Side-chain swaps in a nanobody against a STAS domain-containing protein

Target, a STAS domain-containing protein from Thiomicrospira: MSSQVTLPENLTIHHINDHFAELKQSILSENENLVFDAGQIDSIDTSGLQMLLALVENLKSREVSFNWQNVNSTLKDNALNIGLVSQLQLQ

Starting nanobody, numbered sequentially along the chain: QVQLQESGGGLVQAGDSLRLSCAASGRAFLGFQVGWFRQAPGKEREFVAASFFFSEIGDSVKGRFTISRNNAKNTVYLQMNSLKPEDTAVYYCVATDPFGFVTYTRAEDYDYWGQGTQVTVSS

The predicted pose of the binder on its target:
Amino acid sequence: MSSQVTLPENLTIHHINDHFAELKQSILSENENLVFDAGQIDSIDTSGLQMLLALVENLKSREVSFNWQNVNSTLKDNALNIGLVSQLQLQ
Amino acid sequence: QVQLQESGGGLVQAGDSLRLSCAASGRAFLGFQVGWFRQAPGKEREFVAASFFFSEIGDSVKGRFTISRNNAKNTVYLQMNSLKPEDTAVYYCVATDPFGFVTYTRAEDYDYWGQGTQVTVSS
Repeated sequence: MSSQVTLPENLTIHHINDHFAELKQSILSENENLVFDAGQIDSIDTSGLQMLLALVENLKSREVSFNWQNVNSTLKDNALNIGLVSQLQLQ
Repeated sequence: QVQLQESGGGLVQAGDSLRLSCAASGRAFLGFQVGWFRQAPGKEREFVAASFFFSEIGDSVKGRFTISRNNAKNTVYLQMNSLKPEDTAVYYCVATDPFGFVTYTRAEDYDYWGQGTQVTVSS
């Protein structure tokens, strides 16, 4: 079975250090398959996108497969605006 | 992996400004801890600046140098103002995965290094 990681509501600079610390631990324990649940994301800024890219690149470097669930317009539009849709594998 | 290429170095006069650029290929800079180190002849490598979520500036250049990026160009910049002869050095762009709990000021913590660009500041 795939492990699921639920992304928090506010992926923004004021919260990003705490989120990164927690999410790093969640993904470093995974060796097979991971699913990001993006359904609760209400806000995201550049730091949030930096964090997501760092998480995704770590999974790629360890050859851990991943996919997304519940991607909303908040995440997709912000990733599109700075050219990260492909690198985050959002489509 | 990641390949880093610096540009923008050269000979300038004391008091001038200069902007260094570092372009990455292979992976997006946005997902890396990136930075700049410098090495003057006969000296150890010295921390200049680093950036991920926040920016850090070395004490010897605080107030004069800033680090920035252009996400569309996958490029990181070092803006150097009020240059002094003691800023003369080879400047290296550096990057590493941000998953370690390391200080940004240690050269040993950076996995990727550019070939360097010479900055010379004459008095």

The site was mostly helical, with the target's hydrophobic I16, F20, I27, L28, M51, L53, A54 and L55 alongside polar K24, Q50, E57 and N58. The nanobody reached it with all three CDR loops. All structures and binding outcomes here were predicted by computer rather than measured. Each variant was built from the template, the best design up to that point, and compared with it.

1. F52S/G100P replaced a CDR2 ring that lay against target F20 and Q50, and a CDR3 glycine with no regular partner. Predicted affinity was far lower, and the binder could not be placed reliably. Lost ring packing or a stiffened loop could have been responsible.

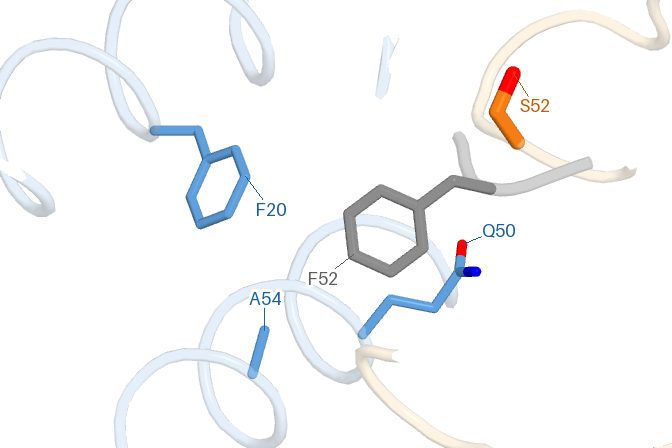
F52S overlaid on the template's pose near target F20, Q50 and A54, with the old side chain gray, the new one orange and target residues blue. Here and below, any dashes link polar atoms that lie close in one sampled model; a bond that most other predictions lack is treated as absent in the text.

2. R27Y/P98L changed the CDR1 arginine that formed a salt bridge with target E57 and the CDR3 proline resting on target F20. Computed binding went down sharply, leaving no trustworthy pose. Tyrosine cannot supply the charge, and leucine lacks proline's backbone constraint, so either may have mattered.

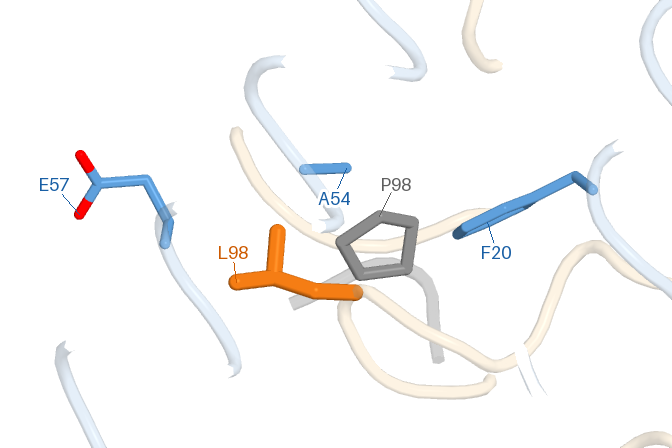
P98L with target F20, A54 and E57.

3. F53V/F99S altered two central rings: F53 touched target I16, F20, S47, Q50 and M51, while F99 sat among target F20, K24, I27, L28, A54, L55 and N58. The variant scored far below the template. V53 kept only F20 and Q50, S99 disengaged, and the binder shifted, losing its R27 salt bridge. Both side chains were probably too small for these hydrophobic patches.

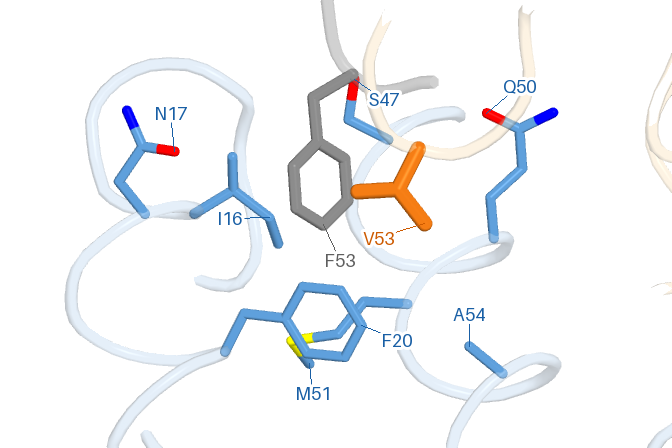
F53V among target I16, F20, S47, Q50 and M51.

4. G31D/F52L swapped a CDR1 glycine that grazed target Q50, L53 and A54, along with the ring against target F20 and Q50. Predicted binding was greatly reduced. D31 met target L53, A54 and E57, but L52 only brushed Q50 and the R27 salt bridge disappeared. A carboxylate beside E57 may have added repulsion to the lost packing.

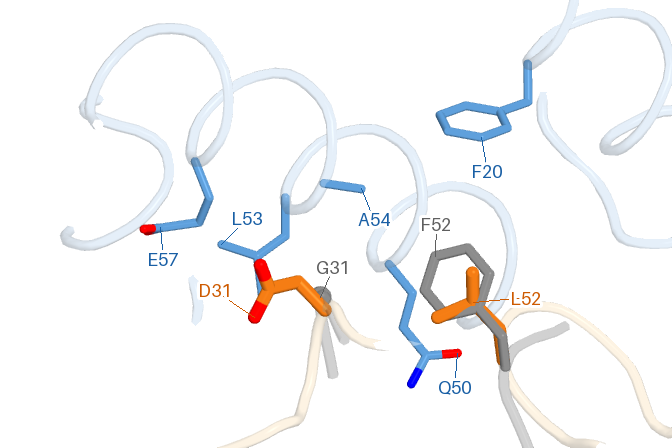
G31D/F52L beside target F20, Q50, L53, A54 and E57.

5. G31W/F52M changed the same lightly touching glycine and well-seated ring. Computed binding went down. W31 leaned on target L53, A54 and E57, while M52 hardly reached Q50 and binder L30 lost its packing there. The added CDR1 surface apparently did not make up for these losses.

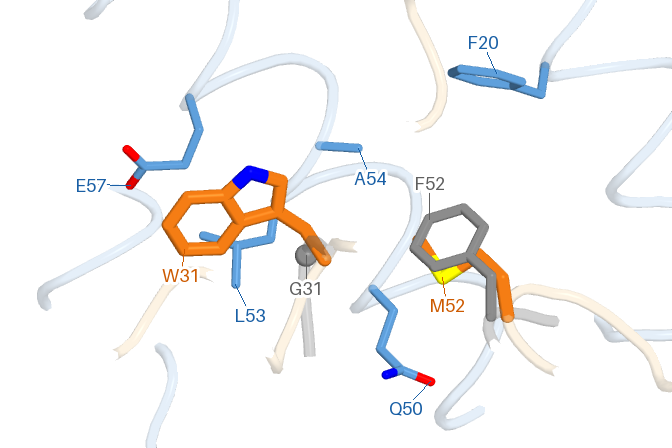
G31W/F52M beside target F20, Q50, L53, A54 and E57.

6. L30N/F99V replaced the leucine that lay against target Q50 and hydrogen-bonded to it through the backbone, plus the ring between target F20 and L55. Predicted affinity was much lower, with no dependable pose. Asparagine is polar and valine short, so both swaps plausibly gave up hydrophobic contact.

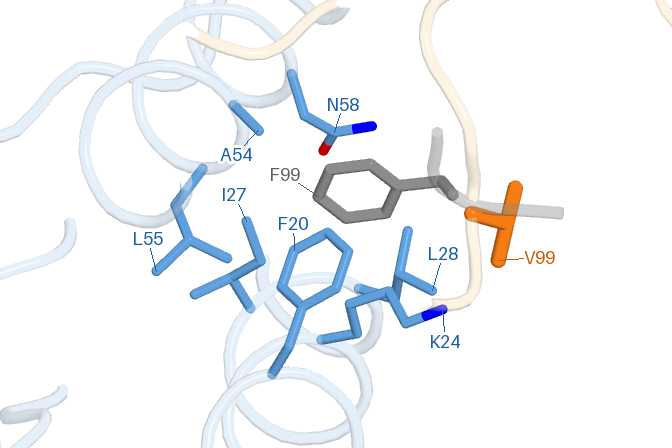
F99V overlaid on the template's pose among target F20, I27, L28 and L55.

7. A28N/F53T/P98L changed an alanine skimming target L53 and Q87, the ring spanning target I16 to M51, and the proline on target F20. This variant scored well below the template, and its placement was uncertain. Small, polar threonine seemed a poor match for the ring's patch, though no swap could be blamed individually.

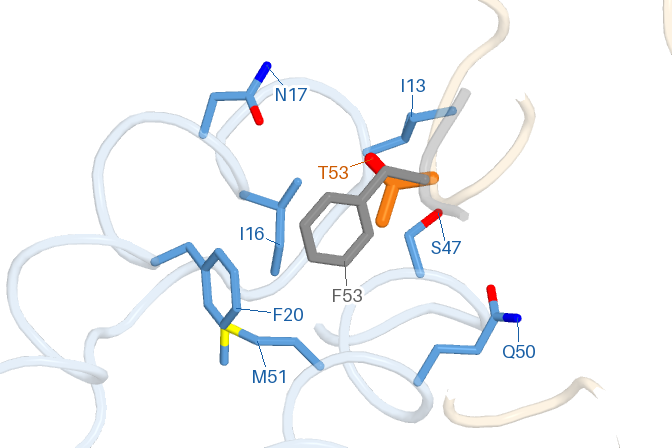
F53T among target I16, F20, S47, Q50 and M51.

8. G31T/F52D returned to the glycine near target L53 and the ring against target F20 and Q50. The pair was predicted to diminish binding. T31 touched target L53 and A54, D52 made only glancing contacts, and binder F53 lost target I16 and S47. As in variants 4 and 5, new contacts at 31 came with a poorly engaged 52, suggesting that the ring helped seat CDR2.

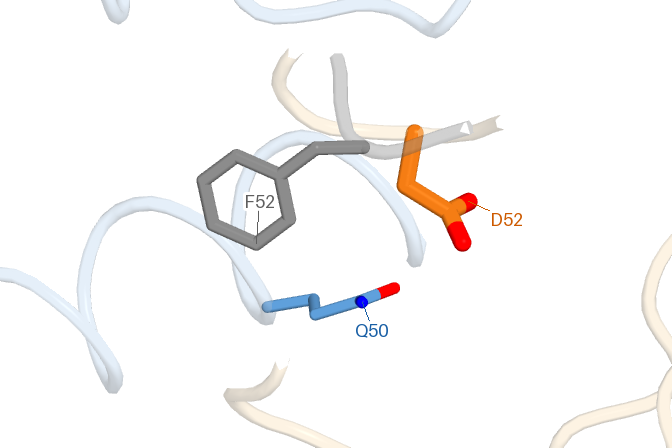
F52D near target Q50, with the old binder overlaid on the new pose.

9. F53I/F54I/G100P replaced the ring spanning target I16 to M51, its neighbor on target I13, and the unengaged CDR3 glycine. Computed binding fell steeply, and no convincing complex emerged. Isoleucine is hydrophobic but cannot copy a flat ring, and proline may have distorted CDR3.

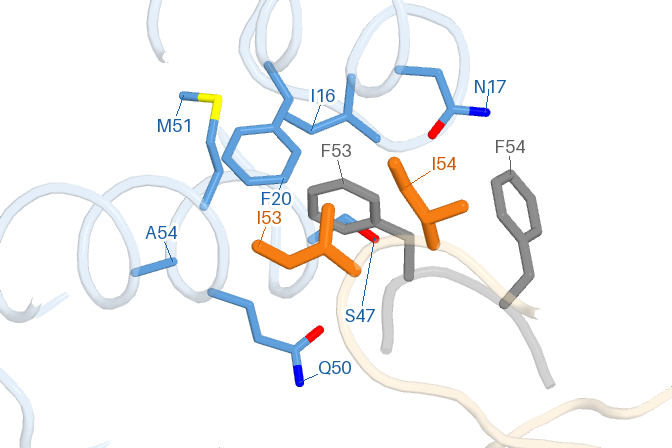
F53I/F54I near target I16, N17, F20 and M51.

10. F52L/F99S/F101W changed both rings flanking target F20 at positions 52 and 99, and another with no lasting target contact. Predicted affinity was far lower, without a reliable pose. Stripping packing from two loops was a likely cause, and the tryptophan's effect could not be separated.

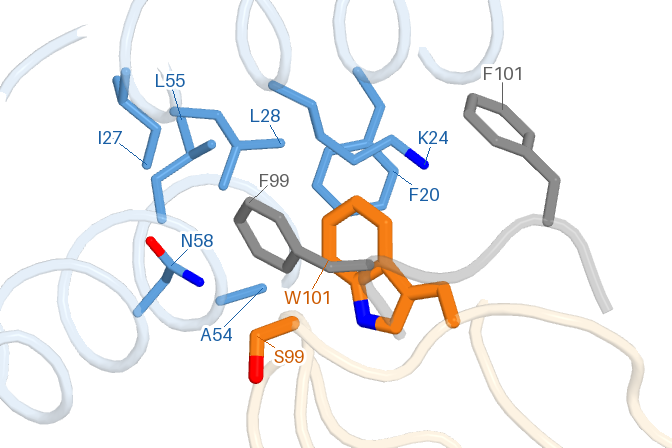
F99S/F101W overlaid on the template's pose near target F20, K24, L28 and N58.

11. L30W/F99Y/F101Y enlarged the leucine on target Q50, the ring beside target I27 and L55, and the unengaged F101. Predicted binding was heavily reduced, and the pose was unresolved. Tryptophan may have crowded the helix, or the hydroxyl of Y99 may have fitted badly among hydrophobic side chains.

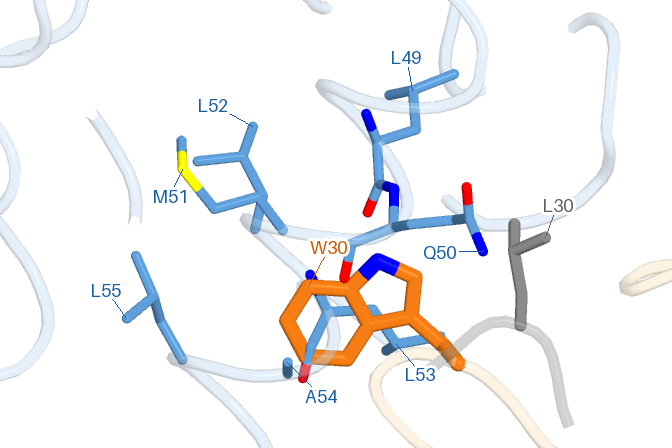
L30W overlaid on the template's pose beside target Q50, L53 and A54.

12. A28N/F99L/G100L swapped the alanine skimming target L53 and Q87, the ring between target F20 and L55, and the unengaged glycine. Predicted affinity was higher, and this variant became the template. N28 rested on target L53 and hydrogen-bonded to Q87, L99 kept all the ring's partners, and L100 grazed target L28 and N58. Binder D97 gained a hydrogen bond to target N58, while F52 and P98 reached target A54. Leucine seemingly filled the pocket well enough, but credit belonged to the three swaps together.

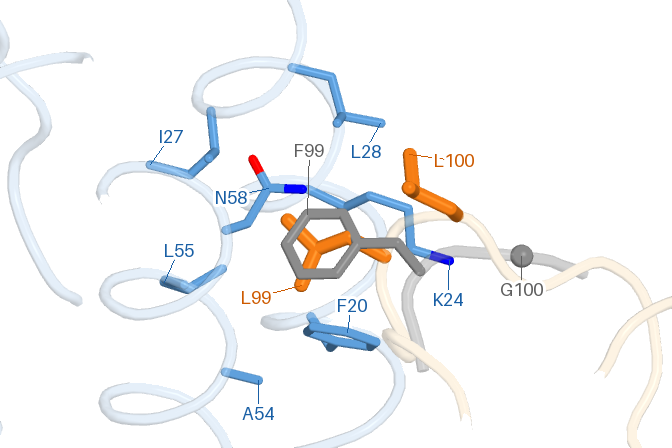
F99L/G100L among target F20, K24, I27, L28, A54, L55 and N58.

13. F53L/P98I/L99E changed the ring spanning target I16 to M51, the proline on target F20 and A54, and the new pocket leucine. The variant scored far below the template and had no credible pose. Burying a carboxylate among target I27, L28 and L55 would be costly, although the other swaps may have contributed.

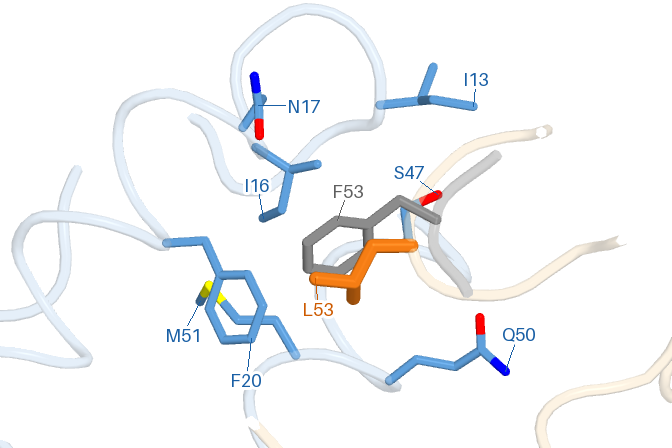
F53L among target I16, F20, S47, Q50 and M51.

14. F54S/V102E replaced a ring then touching target I13 and N17, and a CDR3 valine with no regular partner. Computed binding went up, making this the new template. S54 made no lasting contact, and E102 just reached target K24. The contacts explained little, though attraction to that lysine or less exposed hydrophobic surface might have helped.

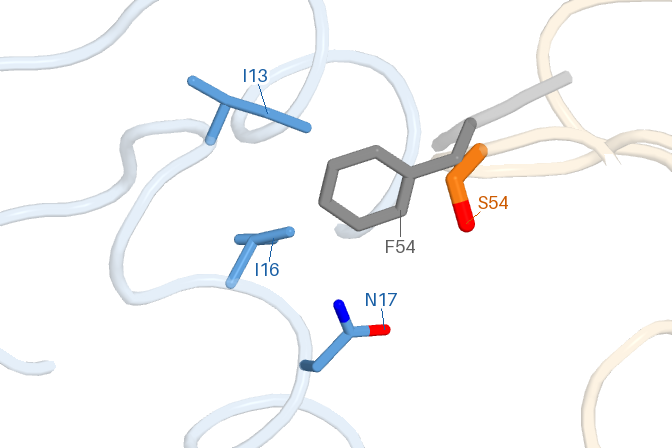
F54S near target I13, I16 and N17.

15. F53L/I57Y/T103D changed the ring on target I16, F20, S47, Q50 and M51, plus two residues outside the interface. Predicted binding was reduced. L53 of the binder gained a backbone hydrogen bond to target Q50 but lost S47, and P98 lost target A54. Y57 and D103 stayed unengaged, pointing tentatively to a looser fit at 53.

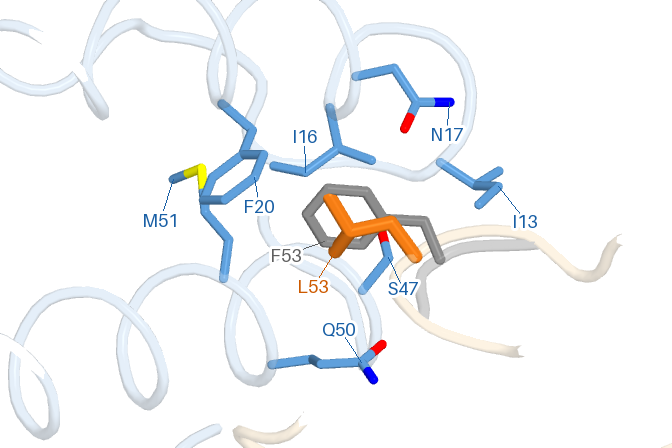
F53L with target I16, F20, S47, Q50 and M51.

16. Q33L/F53L/I57Y altered that same ring and two residues lacking regular target contact. Predicted affinity was lower. Again the leucine at 53 missed target S47 and P98 lost target A54, while L33 and Y57 found no partner. The repeat suggested that leucine underfilled the patch, though I57Y was also present both times.

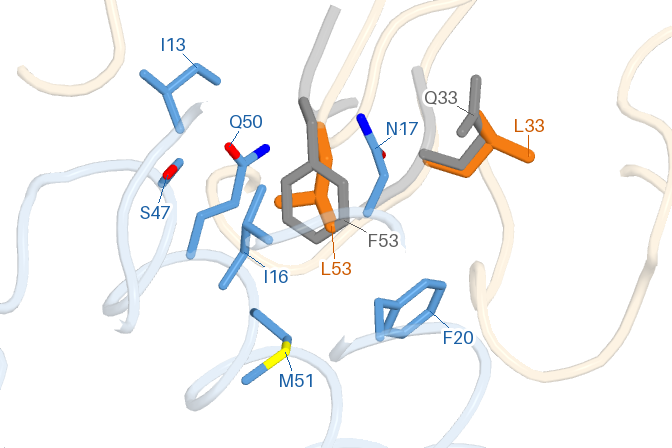
F53L/Q33L with target I16, F20, S47, Q50 and M51.

Variant 14 was the best overall, carrying A28N/F54S/F99L/G100L/V102E. Its predicted affinity was far higher than the starting design's, and its interface was modelled with confidence.

Final nanobody: QVQLQESGGGLVQAGDSLRLSCAASGRNFLGFQVGWFRQAPGKEREFVAASFFSSEIGDSVKGRFTISRNNAKNTVYLQMNSLKPEDTAVYYCVATDPLLFETYTRAEDYDYWGQGTQVTVSS

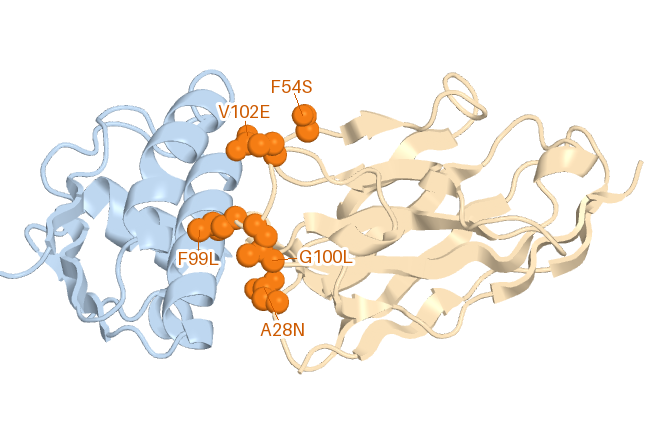
The final complex, with the target pale blue, the binder pale orange and side chains that differ from the start as orange spheres.

The predictions favored a hydrophobic center around target F20: phenylalanines at binder positions 52 and 53, proline at 98, and leucine at 99, where phenylalanine also fitted the pocket lined by target I27, L28 and L55. Around it, they favored polar pairings of binder R27 with target E57, N28 with Q87 and D97 with N58. The backbones of binder L30 and F52 bonded to target Q50, and that of F101 to target K24. The ring at 54 was dispensable, at least alongside E102.

Combinations to avoid, on these predictions, were those that replaced F52, F53 or P98, added a side chain at 31, put proline at 100, or placed a small, polar or charged residue at 99. Because swaps always came in groups, each single-position preference remained an inference.